Designing a minibinder against bacterial MsrA

The target was bacterial peptide methionine sulfoxide reductase MsrA, an enzyme that repairs oxidized methionine. Its site comprised several helical stretches and the loops beside them.

Target sequence: MSRSMPIPKIAPEGLEFATLAGGCFWCLETALFEVKGVVDVESGYAGSGHTPATYEAVCTGDTGLAEVVHILFDPAVLTYEDLLKIFFVLHDPTTLNRQGNDVGTQYRSAIFTHNDTQAQVAREMKSWVTQVIEQTVVTEITPFVAEQYTRAEDYHQEYFEHNPENTYCQMVIPYKLSKLRANFVGMLK

Starting binder, 63 residues: MMSFKEIALIASIKGIDFFANDYSFDVELYEGLSEDEQERFNFLLAIYGEKGYDAFIEQYRRR

All structures and binding effects here came from computation, and none was an experimental result. Substitutions always refer to the binder, and each candidate was built from and compared with the reference, the best design up to that point. The starting binder, which the model could not place reliably on the target, was the first reference.

1. I10→F, L45→F, A46→R and I47→V lowered predicted affinity. They put aromatic rings into the binder's first and third helices, and added a charge and shortened a side chain in the third. Neither version had a dependable binding position, so contacts could not explain the drop.

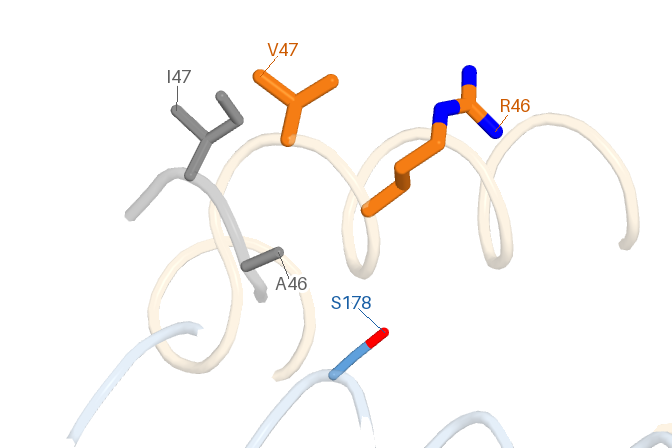
A46→R and I47→V near target S178, with the binders superimposed, old side chains in gray, new ones in orange and target residues in blue. In every panel, a dashed line is a polar contact in that particular model; the description keeps to bonds found in a majority of the models.

2. With D36→N, L45→E, A46→N and I47→L, the binder was predicted to bind worse. The middle of its third helix became more polar, and its placement remained uncertain.

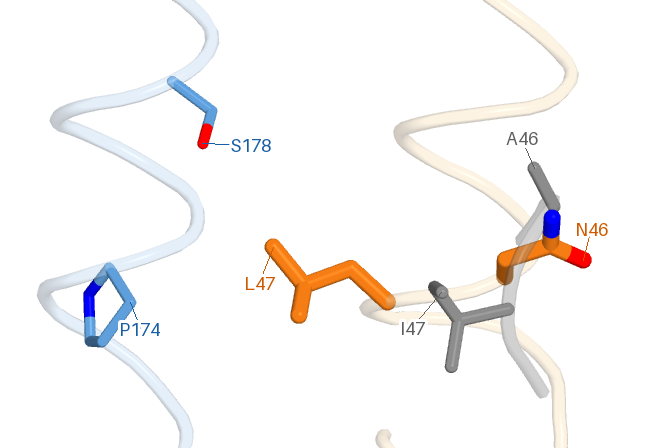
A46→N and I47→L near target P174 and S178, with the binders superimposed.

3. E39→S, F43→Y, L45→I and R62→K were predicted to be damaging together. Apart from the lost charge at 39, these were conservative changes, and no clear interface emerged.

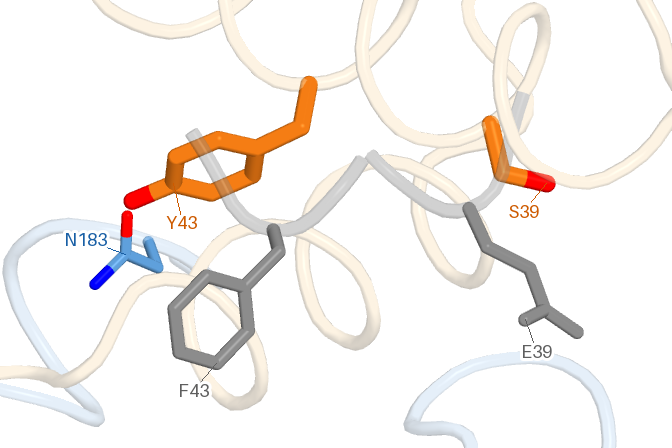
F43→Y and E39→S near target N183, with the binders superimposed.

4. The candidate with E39→Q, F43→A, A46→I and Q59→F was less likely to bind, by the model. It removed a ring from the third helix and added one to the fourth, without settling on the target.

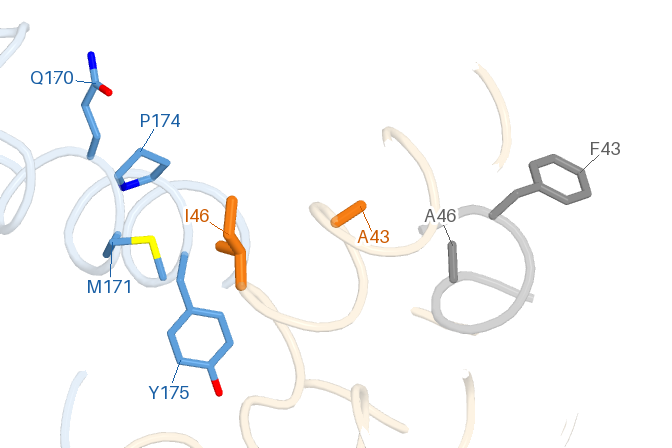
F43→A and A46→I near target Q170, M171, P174 and Y175, with the binders superimposed.

5. M1→Q, L44→R and I47→L gave lower predicted affinity. The N-terminus became more polar and a third-helix leucine gave way to a charge, but there were no trustworthy contacts to interpret.

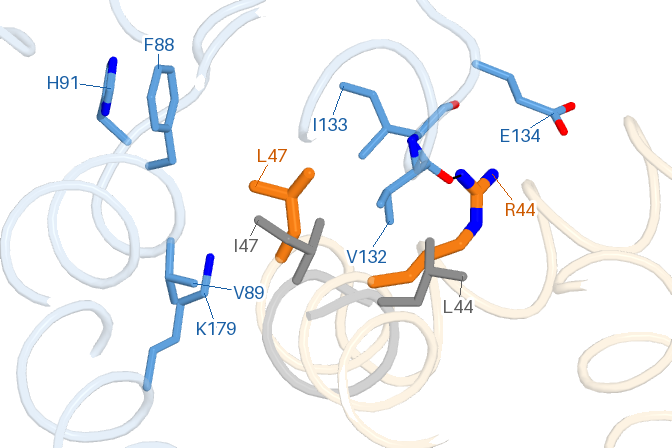
I47→L and L44→R with target F88, V89, H91, V132, I133, E134 and K179.

6. M2→K, D36→S, E39→L and A46→T were predicted to weaken binding. Removing these acidic side chains from the third helix, along with the other changes, left the binding position unresolved.

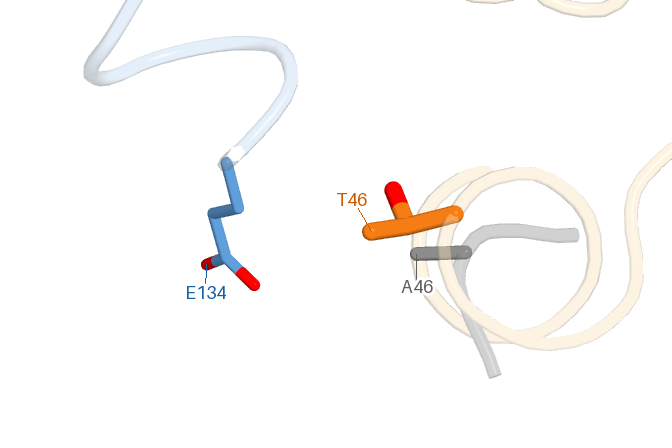
A46→T near target E134, with the binders superimposed.

7. D36→L alone was predicted to be damaging. This isolated a preference for aspartate over leucine at that third-helix position, although no reliable structure showed why.

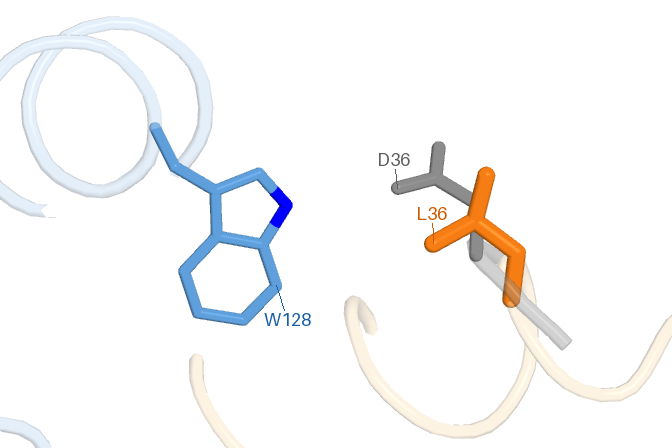
D36→L beside target W128.

8. A55→K, in the fourth helix, raised predicted affinity and produced a new reference. The binder now had a defined position, yet K55 made no persistent contact with the target. The benefit may have been indirect, since the contacts did not explain it.

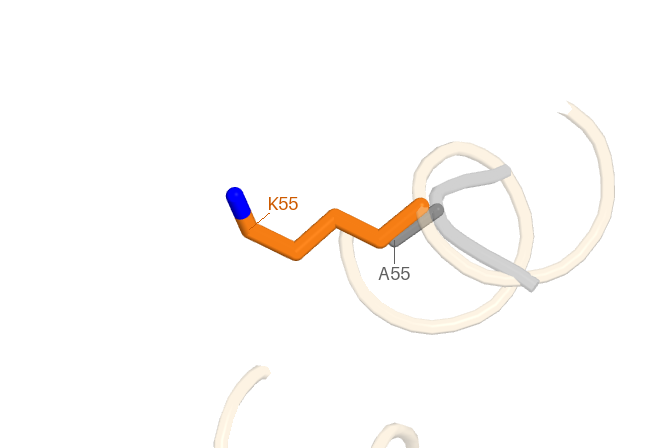
A55→K, with no target residue close enough to draw.

9. I47→K was predicted to bind far worse. In the third helix, I47 had rested against target V89 while its backbone hydrogen-bonded to target K179. With lysine, the model could no longer place the binder. In this background, the interface may have depended on isoleucine's compact hydrophobic contact.

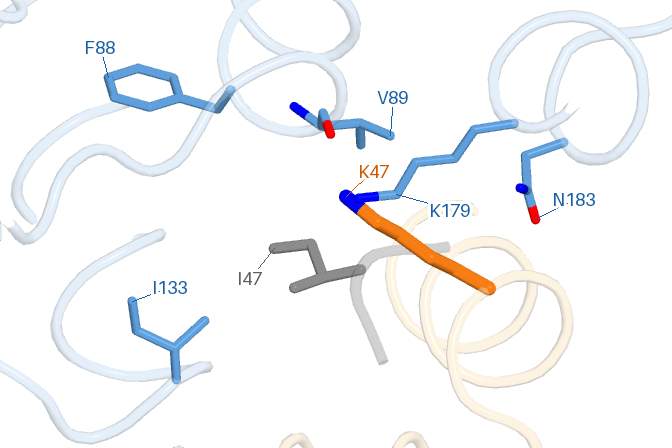
I47→K, overlaid on the reference complex, with target F88, V89, I133, K179 and N183.

10. With K14→N, R40→K, F41→L and N42→H, predicted affinity was much higher, and all were carried forward. In the third helix, N42 had made no lasting contact, whereas H42 hydrogen-bonded to the backbone of target N183 and lay against target F184. Histidine's polar ring plausibly suited both partners. K40 kept arginine's packing on target V132 and also reached target W128. N14, in the first helix, only grazed target N183, and position 41 stayed out of contact.

Elsewhere, binder D36 gained a hydrogen bond to target W128, A46 met target F184, and K55 packed against target I133 as L44 left it. No single substitution could be credited.

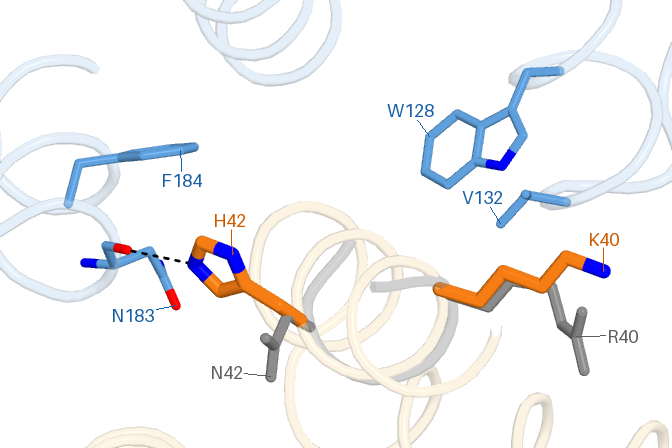
R40→K and N42→H with target W128, V132, N183 and F184.

11. D36→E, L45→Q, Q59→R and R62→E were predicted to be severely damaging, and the defined interface vanished. D36 had hydrogen-bonded to target W128, while L45 had only brushed target N183. In the fourth helix, Q59 had bonded to the backbone of target V132 and packed on target E134, with which R62 formed a salt bridge. Reversing that charge probably replaced attraction with repulsion, though the other changes may have contributed.

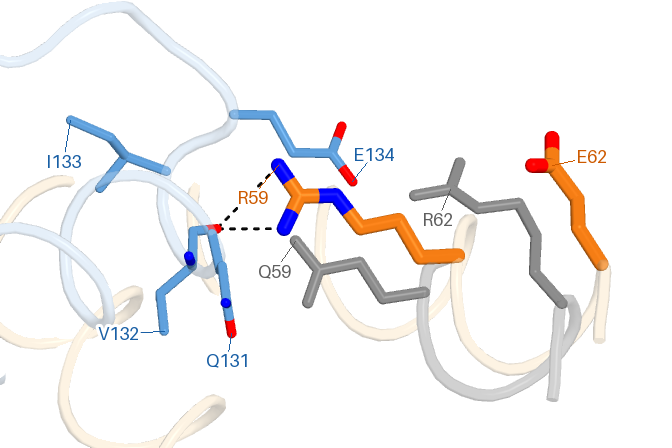
Q59→R and R62→E with target Q131, V132, I133 and E134.

12. The binder carrying I13→A, I47→K and D54→L was more likely to bind, by the model, and became the reference. K47 preserved the contacts with target V89 and K179 and added hydrogen bonds to the backbone of target F88 and H91. Lysine can pack with its hydrocarbon stem while its amine reaches backbone carbonyls. A13 retained only a light touch where I13 had packed on target A182, position 54 stayed off the interface, and binder Y48 lost its hydrogen bond to target Q135.

The same lysine had been predicted to be very damaging in candidate 9. Its value apparently depended on context, supplied by the substitutions from candidate 10, its companions here, or both.

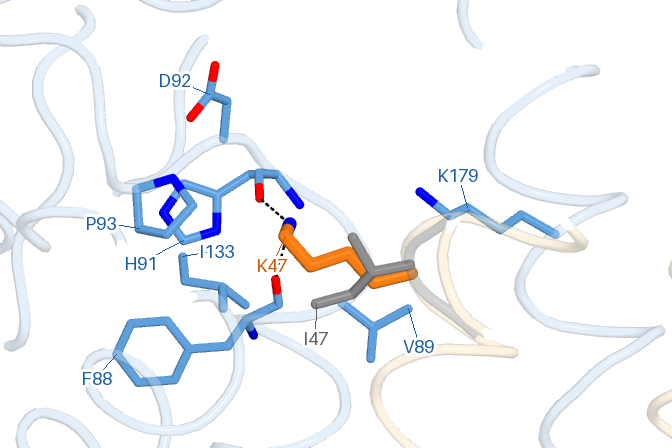
I47→K with target F88, V89, H91, D92, P93, I133 and K179.

13. S3→T was predicted to be tolerated, with essentially no change, and was not kept. Neither side chain in this N-terminal loop engaged the target. Binder F43 lost its packing on target K85, at no evident cost.

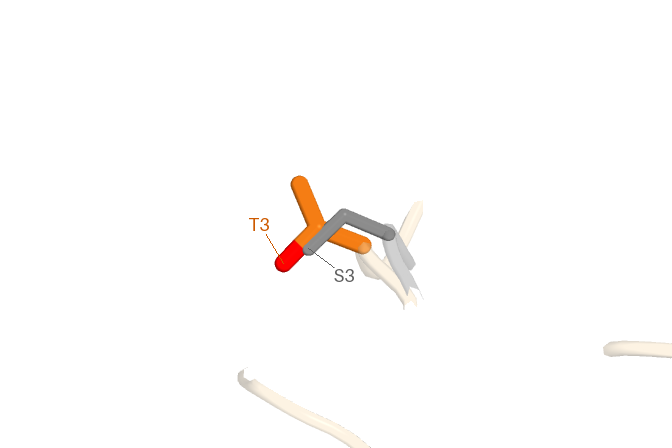
S3→T, with no target residue close enough to draw.

14. D36→N, H42→S, A46→D and Y48→Q left predicted affinity far lower, with no reliable binding position. All lay on the contacting third helix. D36 had bonded to target W128, H42 had engaged target K85, N183 and F184, and Y48 had packed on target I133. A46 had nestled among target V89, N183 and F184, where aspartate would probably bury a charge. Losing the rings at 42 and 48 may have compounded that.

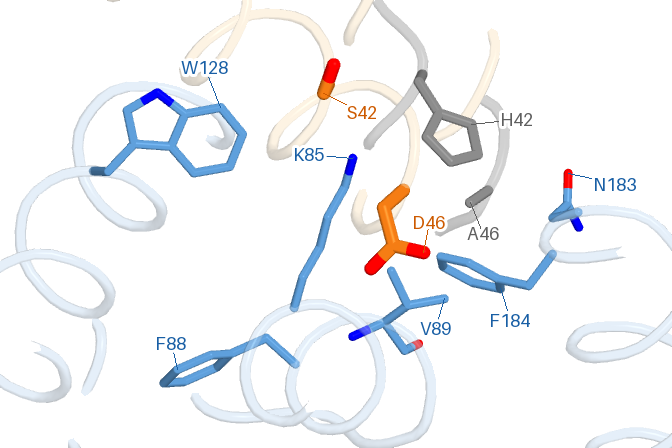
A46→D and H42→S, overlaid on the reference complex, with target K85, F88, V89, W128, N183 and F184.

15. H42→K, A46→G and R62→M were predicted to bind much worse. K42 lost histidine's hydrogen bonds and merely skimmed target N183, F184 and M187. G46 kept only faint contact with target V89, K179 and N183, suggesting that alanine's methyl group had filled useful space. Uncharged M62 gave up the salt bridge to target E134. Binder E39, F43 and K47 also lost packing, which new contacts from A13 and L44 evidently did not offset.

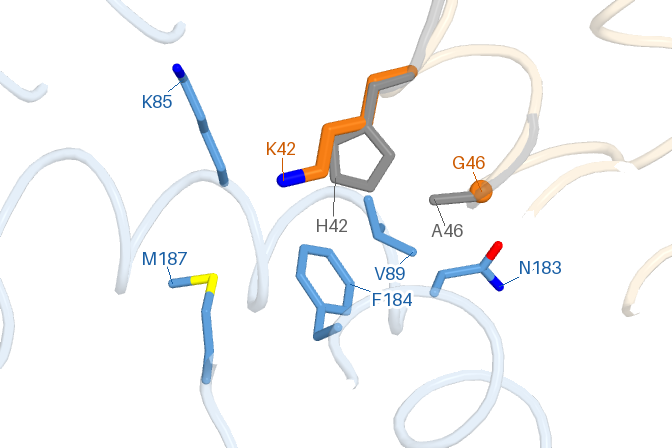
A46→G and H42→K with target K85, V89, N183, F184 and M187.

16. I10→V, N14→A and L44→E made binding far less likely, by the model, and the placement became uncertain. From the first helix, I10 had packed against target N183 and N14 had hydrogen-bonded to it. Valine shortened the former and alanine removed the latter's amide. Glutamate at 44 would have put a charge where leucine covered target V132. Any of these could have contributed.

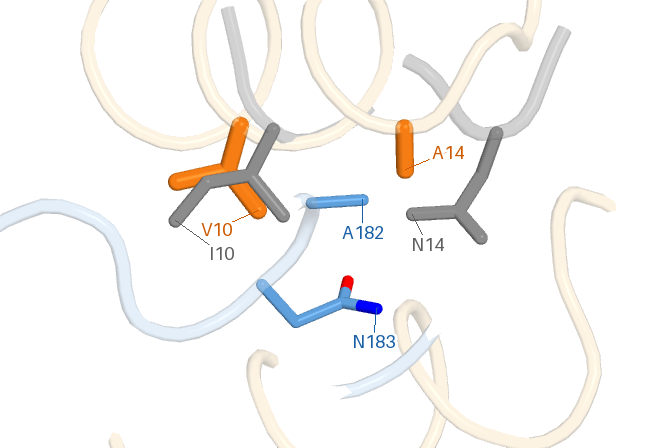
I10→V and N14→A, overlaid on the reference complex, with target A182 and N183.

Candidate 12 was the best overall, with a confidently modelled interface and far higher predicted affinity than the start. It carried I13→A, K14→N, R40→K, F41→L, N42→H, I47→K, D54→L and A55→K.

Final binder: MMSFKEIALIASANGIDFFANDYSFDVELYEGLSEDEQEKLHFLLAKYGEKGYLKFIEQYRRR

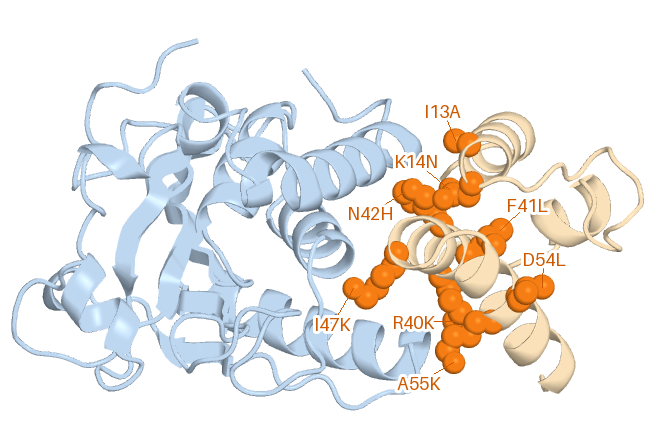
The final complex, with the target in pale blue, the binder in pale orange and side chains that differ from the start as orange spheres.

The predictions favored a third helix laid across the target's hydrophobic patch. Binder F43 met target K85, F88, V89, W128 and V129, while K40 and L44 covered target V132 and Y48 covered target I133. Small, nonpolar A46 fitted against target V89 and F184, with the polar ring of H42 alongside. Lysine at 47 reached the target backbone, but was favored only in the later background.

Around that core, the favored design paired binder E39 with target K85, and binder K55 and R62 with target E134. Binder D36, Q59 and N14 supplied hydrogen bonds to target W128, the V132 backbone and N183, respectively, with I10 also packing on N183. The predictions argued against acidic residues at binder 44, 46 or 62, glycine at 46, and serine or lysine at 42, although each of those warnings came from substitutions tested in groups.